Designing a minibinder against an Hsp90 ATPase activator homologue

The target is the Activator of Hsp90 ATPase homologue 1/2-like C-terminal domain-containing protein from Phycisphaerae.

Target sequence: MVIRDEQGIWTVLRETIAAHPEEIFAALTTEVGLIRWFSVAAQVDLRAGGSIVLGWDRKFKRKLTIGIEEFDAGGNIAWNWPSRGDDRFVRIAWTVQPSVEQGSEVVLRMGPVGSDPESLMAMAEDAESWRWYLCNLRTVFEARVDMRTVRPL

Starting binder sequence: GIIDPKEAIDKYNKITLRYVLKGVIPFLSKEAQKEVLKKLIKKYPNDPSAQKIIGIFDSDVVVEVFKEL

Structure prediction before any mutation:
């Protein structure tokens, strides 16, 4: 889903996962948790103003450093995610709350971006990538499968 | 004519296949999606470049297929 406010255009992605909110939030906020579904390696300084270093290999030869803009142990964390190009950042705000059924509702809000065609195209590609990672987060919890390492069925 | 997504898996390379399936999969029933996903995974069992194609499918279907592994 795409929404617009005074700051610009935002992507909103939702996933319902049959796991307790605290377990899912740990998957977003801990080194062991992030490795389960997202990166190959991670280092976490879990506090507002802290950082997460994501390694795309075990030796951090390819890495991404993201800032923790906001942190609330009640199920909210906001990342300063490096935008493509210079020193630009987008906000990725996660909310993990109990679902009305069973498990948890996970919401990702990413932005703001501009309304020019290039920004909208990049936003669409990024949204597809994040949809995939949200799906992997779900498969890790509900099927005990990491889609990054799928072997023959 | 309209291309059968299971036939598309046999016909197209991974790059073209991603775009073809994006136009078809969301309109399939969950049962039909499940059959297509099983065929896709069988053809590309451990292929990182195929990973994004899996994200086209409904996540209920993806979870169900992987539970059967």
């Amino acid at each position: 889903m795409v929404i617009r406010d005074e700051q610009g255009i935002w992507t909103v992605l939702r996933e319902t996962i049959a796991a307790h909110p605290e377990e899912i939030f740990a998957a977003l906020t801990t080194e062991v948790g992030l490795i389960r579904w997202f990166s190959v390696a991670a280092q976490v300084d879990l506090r507002a103003g802290g950082s997460i270093v994501l390694g795309w290999d075990r030796k951090f030869k390819r890495k991404l450093t993201i800032g923790i803009e906001e942190f609330d142990a009640g199920g909210n964390i906001a990342w300063n995610w490096p935008s493509r190009g210079d020193d630009r950042f987008v906000r990725i705000a996660w909310t993990v709350q109990p679902s009305v059924e069973q498990g948890s509702e996970v919401v990702l809000r990413m932005g703001p971006v501009g309304s020019d065609p290039e920004s909208l195209m990049a936003m669409a590609e990024d949204a597809e990538s994040w949809r995939w990672y949200l799906c992997n987060l779900r498969t890790v919890f509900e099927a005990r499968v990491d889609m990054r390492t799928v072997r023959p069925l | 004519g309209i291309i059968d997504p299971k036939e598309a898996i046999d016909k197209y390379n991974k790059i073209t296949l991603r775009y073809v399936l994006k136009g078809v999969i969301p309109f399939l029933s969950k049962e039909a999606q499940k059959e297509v996903l099983k065929k896709l995974i069988k053809k590309y069992p451990n292929d990182p470049s195929a990973q994004k194609i899996i994200g086209i499918f409904d996540s209920d279907v993806v979870v169900e297929v992987f539970k059967e592994l």

Every structure and outcome below is a computed prediction, untested by experiment.

The first mutant is K52V+S59W+K67W. In the binder, K52 on helix 4 hydrogen-bonds to target S129, while on helix 5, S59 hydrogen-bonds to target E15 and R138, and K67 rests against target A143. Is this combination bad news for binding? Yes, it is predicted to be very bad news. No reliable bound arrangement emerges, and the loss cannot be assigned to any one substitution. The starting sequence remains the working design.

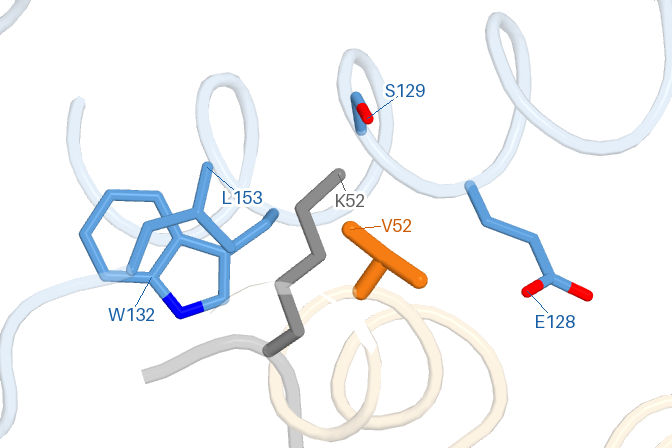
K52V near target E128, S129, W132 and L153, with the old side chain gray, the new one orange and target residues blue. Dashes in these pictures mark polar contacts in a single prediction; the discussion ignores those that don't recur across predictions.

Does S59W alone, replacing the serine that bonds to target E15 and R138, make the binder stick better? No, predicted binding is far worse, again without a dependable complex. Tryptophan is probably too bulky for a site that suits a small hydroxyl group.

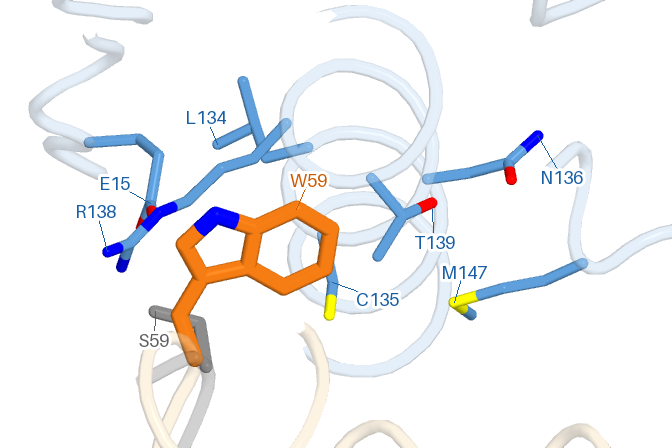
S59W overlaid on the working design's pose, near target E15, C135 and R138.

In F27K+Q51R+G55A, binder F27 on helix 2 has no lasting target contact. On helix 4, Q51 lies against target W132 and makes a backbone hydrogen bond to it, and G55 grazes target R131 and W132. Does this mutant outperform the working design? It does, by a wide predicted margin, and becomes the new working design. R51 lies against W132 and hydrogen-bonds to target Y133, A55 packs against R131 and W132, and K27 stays uninvolved. Binder K52 gains target E125 and E128, and binder I54 shifts from target M147 to W132. Alanine may fill a small gap and steady the helix while arginine adds reach, but their contributions cannot be separated.

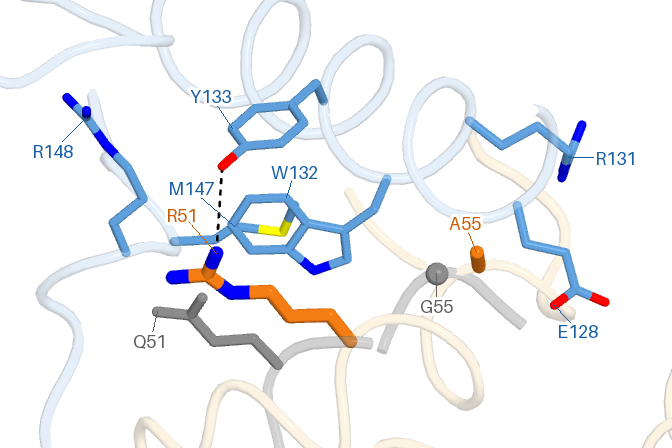
Q51R and G55A near target R131, W132 and Y133.

Binder R18, on helix 2, forms a salt bridge with target E128. Would R18N leave the binder binding any differently? Yes, it is expected to bind more weakly. N18 makes no steady contact, and binder K52 loses target E125 and E128. Asparagine is probably too short to reach this acidic patch.

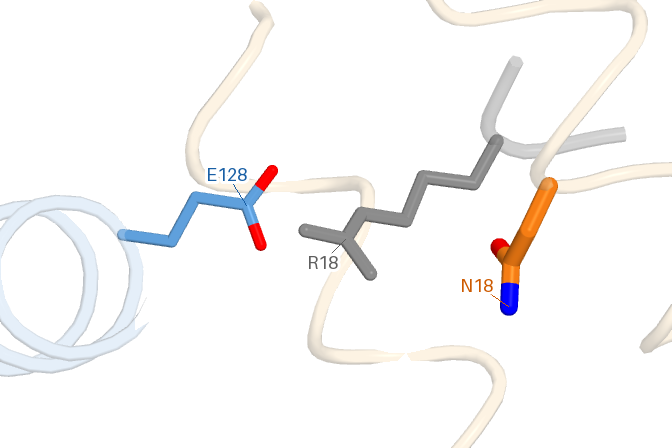
R18N beside target E128.

Is D60W, which replaces the helix 5 aspartate paired with target R138, bad news? Yes, modelled binding is weaker. W60 only brushes R138, and although binder V62 and V63 gain packing on target M147 and T139, that apparently does not repay the lost salt bridge.

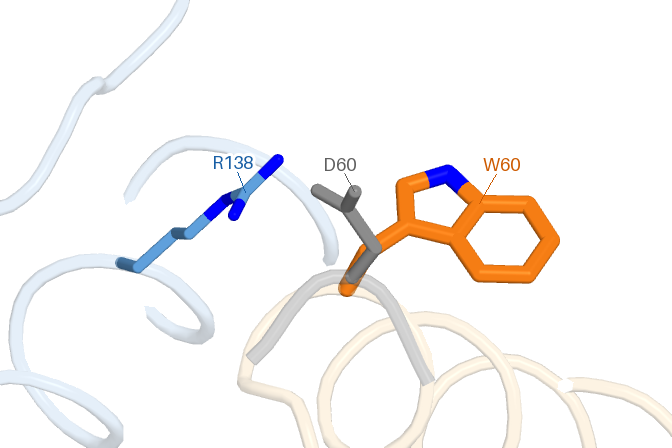
D60W beside target R138.

Binder I41, on helix 3, has no consistent contact with the target. Does I41L make the binder stick better? Yes, predicted binding improves, and the substitution is kept. L41 settles against target P152, while binder P45 eases away from it. Leucine branches farther from the backbone than isoleucine, which may bring its tip within reach of the proline ring.

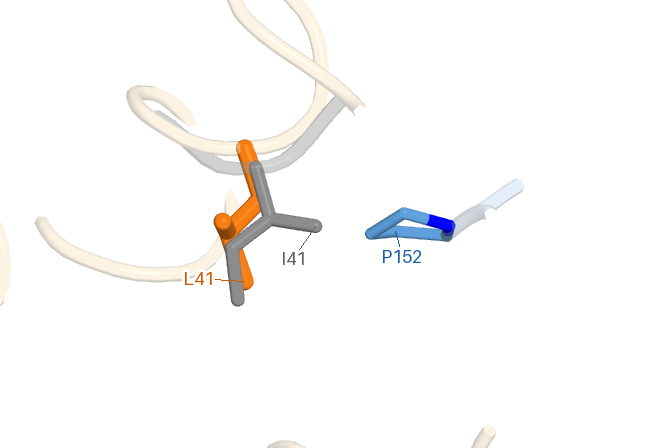
I41L beside target P152.

Binder K52 now forms a salt bridge with target E125 and leans on target E128. Is it fair to say that K52T outperforms the working design? No, it is predicted to underperform. T52 still touches E128, but both it and binder R18 are left without a bridge to E125. A short, neutral side chain seems a poorer partner for these glutamates.

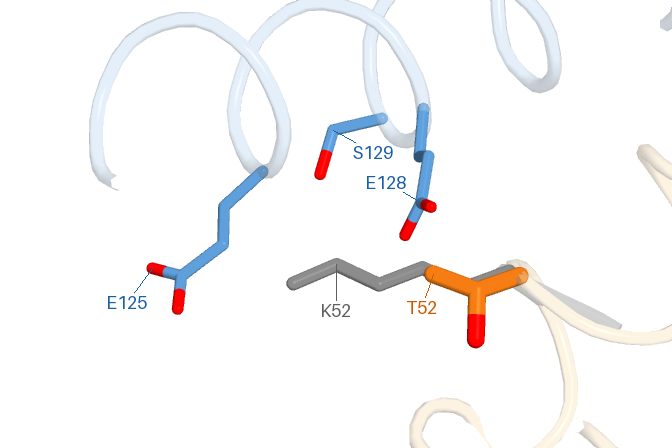
K52T near target E125, E128 and S129.

Consider I9L+R18K+P45K. Binder I9 on helix 1 makes no steady contact, R18 bridges target E125 and E128, and loop residue P45 skims target V150 and P152. Would binding change? Yes, it is computed to be much weaker. L9 remains uninvolved, K18 bridges only E128, and K45 meets target L153. Binder L41 loses P152, and binder K52 loses E125 and E128. Disruption at either the acidic patch or the target loop could be responsible.

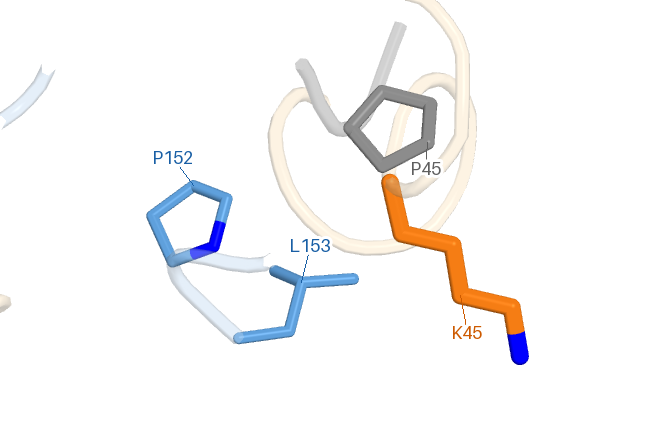
P45K near target P152 and L153.

On binder helix 5, V63 packs against target R138, and K67 against target E142 and A143. Is V63N+K67M bad news? Yes, the prediction is far worse, with no trustworthy placement of the binder. Asparagine may be too polar to replace valine's packing, but neither substitution is tested alone.

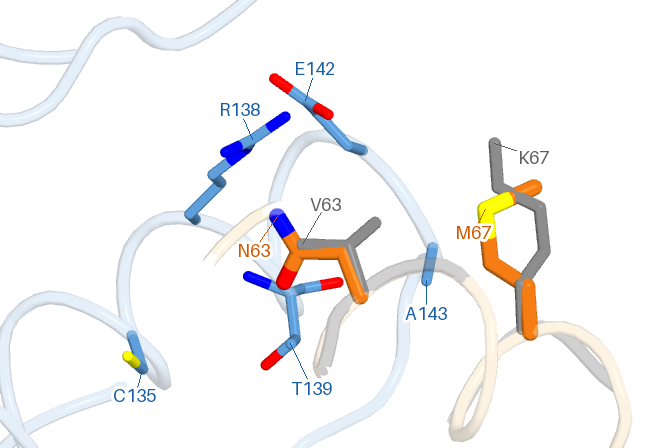
V63N+K67M overlaid on the working design's pose, near target R138, E142 and A143.

R18H+K52R changes binder R18, which bridges target E125 and E128, and binder K52, which bridges E125 and touches E128. Does it make the binder stick better? Yes, modelled binding improves, and this becomes the working design. H18 hydrogen-bonds to E128, while R52 lies along E125 and E128 and forms a salt bridge with the latter. Binder N46 gains a hydrogen bond to the backbone of target R148, binder R51 regains its bond to target Y133, and binder A55 reaches E128. Arginine's broad charged tip at 52 may take over the pairing given up at 18, though the credit belongs to the combination.

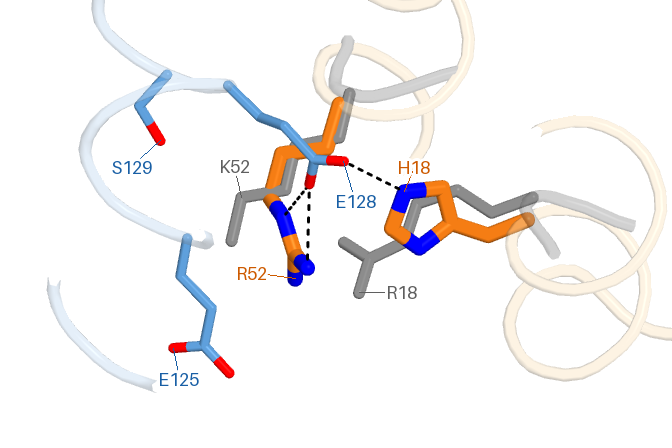
R18H+K52R near target E125, E128 and S129.

Binder L41 touches target P152, R51 engages target W132 and Y133, and K67 touches target A143. Does L41V+R51L+K67F outperform the working design? No, it is predicted to fall far short. Without a reliable complex, contacts cannot show which substitution does the harm.

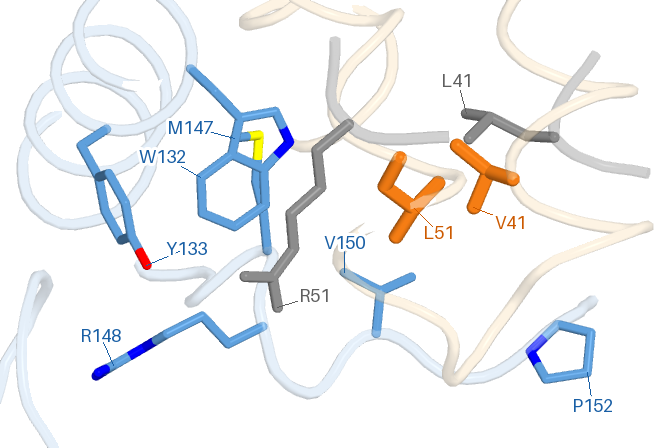
L41V and R51L near target W132, Y133 and P152.

Would K27L+R51I alter binding, given that binder K27 has no steady partner and R51 holds target W132 and Y133? Yes, expected binding is much weaker. L27 makes no lasting contact. I51 packs against target W132 and M147, with a backbone hydrogen bond to W132, but the Y133 bond is gone. Binder N46 loses target R148, and binder R52 loses its packing on target E125 and E128. The extra hydrophobic contact seems a poor exchange for that network.

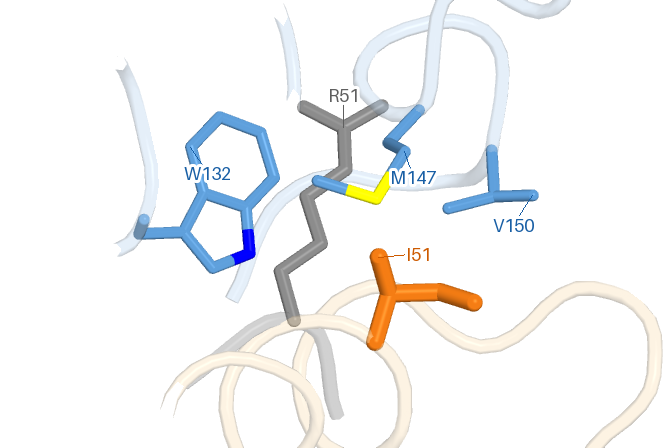
R51I near target W132, M147 and V150, with the earlier binder overlaid on the mutant's pose.

Binder K22, on helix 2, forms a salt bridge with target E128, and A55 nestles against target E128, R131 and W132. Is K22E+A55I bad news? Yes, predicted binding drops sharply. I55 keeps alanine's partners, but E22 disengages, and binder H18, N46 and R51 lose their hydrogen bonds to the target. Repulsion between E22 and E128 is a likely cause, and isoleucine's bulk may also wedge the surfaces apart.

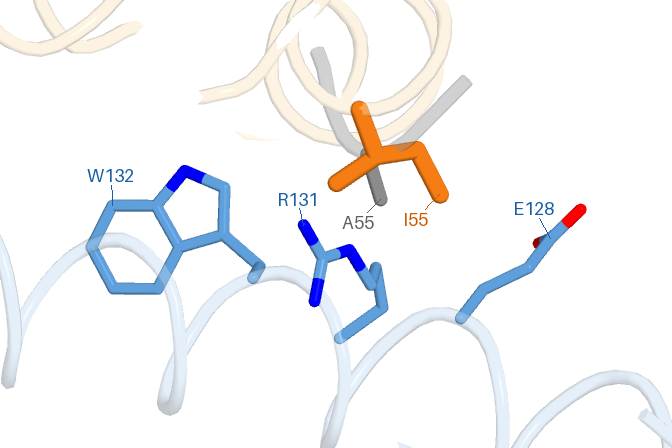
A55I near target E128, R131 and W132.

Does L41I+R52I, changing the binder's leucine on target P152 and its arginine on target E125 and E128, make it stick better? No, computed binding is far worse. I41 lets go of P152, and I52 touches E128 without a salt bridge. The hydrogen bonds from binder H18 and N46 vanish too. Both substitutions probably cost something, in line with the separate results for I41L and K52T.

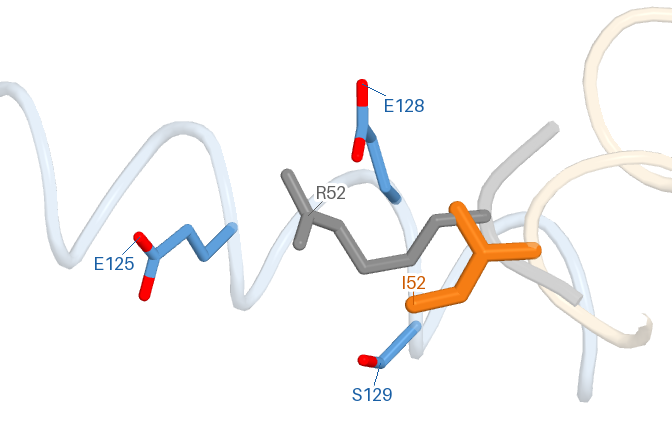
R52I near target E125, E128 and S129.

R51P changes only the binder arginine that lies on target W132 and bonds to target Y133. Does it outperform the working design? No, it is predicted to underperform badly. P51 still touches W132 but makes no bond to Y133, and binder N46, R52 and V63 lose contacts with target R148, E128 and T139, respectively. Touching W132 is apparently not enough, and proline may also distort helix 4.

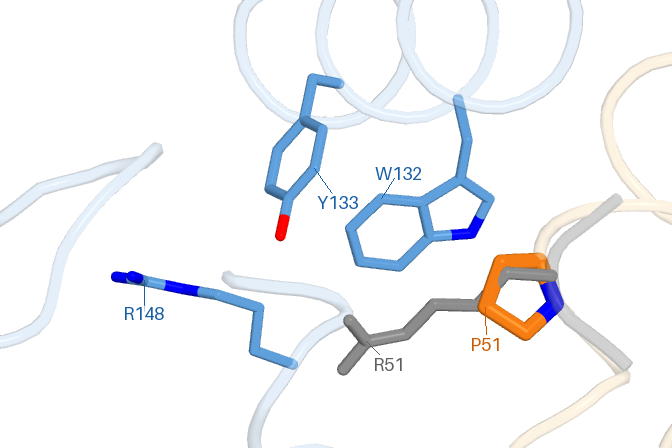
R51P near target W132, Y133 and R148.

Among the binder's loop residues, P45 and L69 rest on target P152, and N46 bonds to the backbone of target R148. Would P45W+N46F+L69V bind any differently? Yes, far more weakly by prediction, and no convincing complex forms. Adjacent aromatic rings may crowd the target loop, but there are no contacts to confirm this.

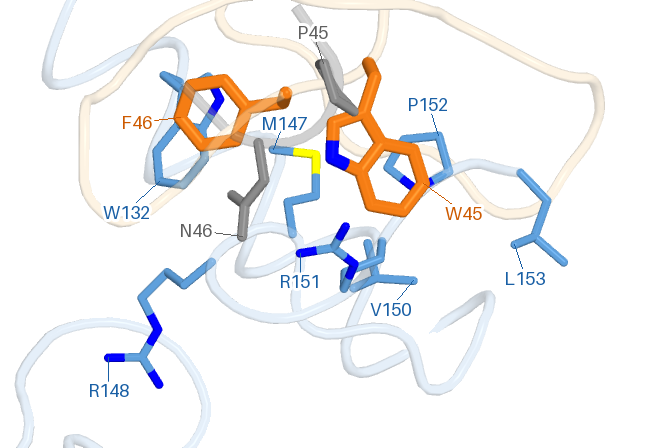
P45W and N46F overlaid on the working design's pose, near target R148, V150 and P152.

L41I+R51L+A55G alters the binder's contacts with target P152 at position 41, W132 and Y133 at 51, and E128, R131 and W132 at 55. Is that bad news? Yes, the modelled loss is large. I41 disengages, while L51 and G55 make only backbone hydrogen bonds, to W132 and R131 respectively. Binder N46 loses its bond and binder R52 its packing. Undoing several earlier gains at once probably explains the drop.

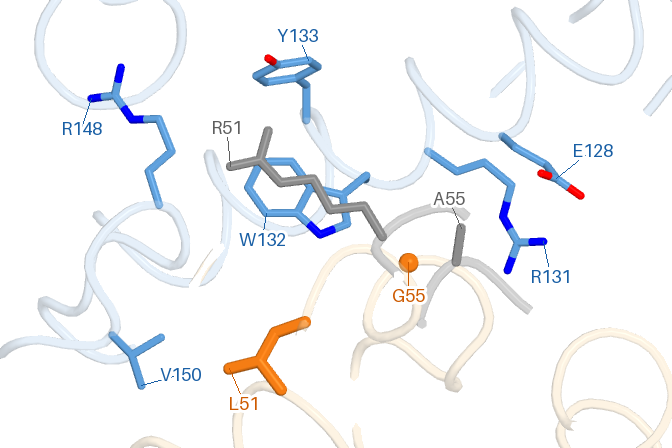
R51L and A55G near target E128, R131, W132 and Y133.

Binder I54, on helix 4, sits against target W132, and terminal L69 against target P152. Does I54Y+L69D make the binder stick better? No, predicted binding is much worse, and the binder finds no dependable position. Tyrosine could crowd W132, or aspartate could be a poor neighbour for the nonpolar proline.

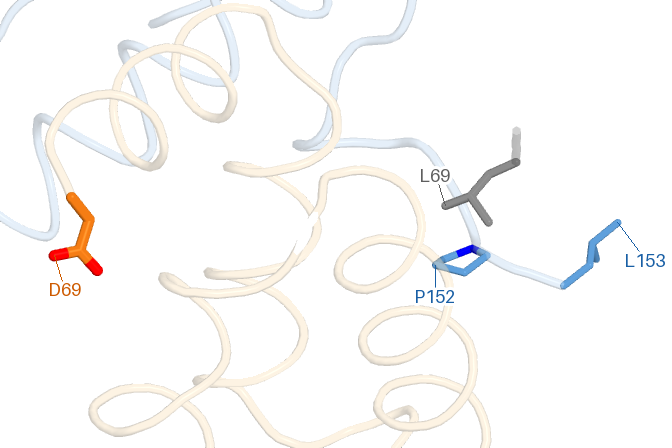
L69D overlaid on the working design's pose, near target P152 and L153.

N46Y+R51W replaces the binder residues that hydrogen-bond to the target's R148 backbone and to its Y133. Does it outperform the working design? No, it is computed to do far worse. Y46 meets target R151, and W51 packs against target W132 and R148, with a backbone hydrogen bond to W132. The original bonds disappear, as do binder H18's bond to target E128 and binder R52's packing. Large rings seem unable to stand in for these polar contacts.

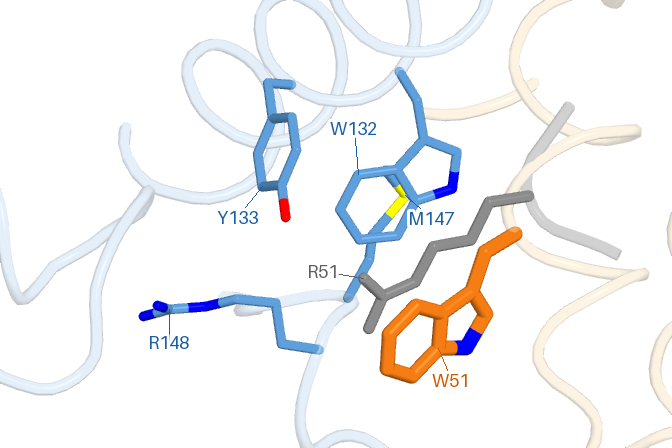
R51W near target W132, Y133, M147 and R148.

The best design carries R18H+F27K+I41L+Q51R+K52R+G55A. It is predicted to bind far better than the start, with a confidently modelled interface.

Final binder sequence: GIIDPKEAIDKYNKITLHYVLKGVIPKLSKEAQKEVLKKLLKKYPNDPSARRIIAIFDSDVVVEVFKEL

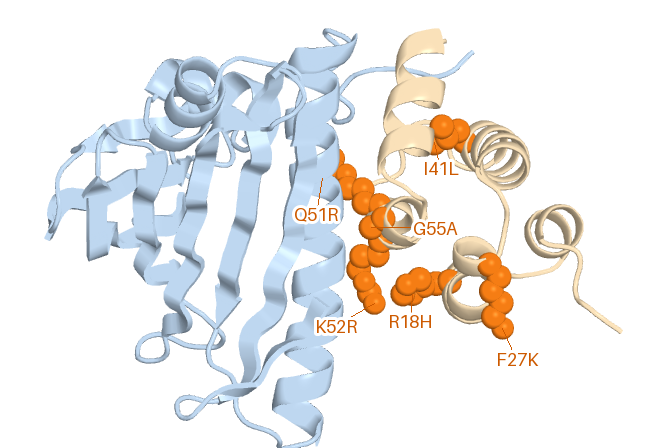
The final complex, with the target pale blue, the binder pale orange and side chains that differ from the start as orange spheres.

The predictions favor long, positive side chains facing target E125 and E128, supplied by binder K22 and R52 and supported by a hydrogen bond from H18. Around target W132, they favor I54, a small alanine at 55, and an arginine at 51 that can reach target Y133. Along the target loop, they favor binder L41, P45 and L69 against P152, and N46 on the R148 backbone. On helix 5, binder S59, D60 and V63 meet target R138 with a hydroxyl, a negative charge and a nonpolar surface, while F66, never varied, covers target V145, M147 and V150.

The clearest things to avoid are tryptophan at binder position 59 or 60, asparagine at 18, proline at 51 and threonine at 52, each predicted to hurt on its own. Evidence from combinations also argues, less directly, against negative charge at 22 or 69, hydrophobic replacements at 51 or 52, and extra bulk at 45, 46, 54 or 55.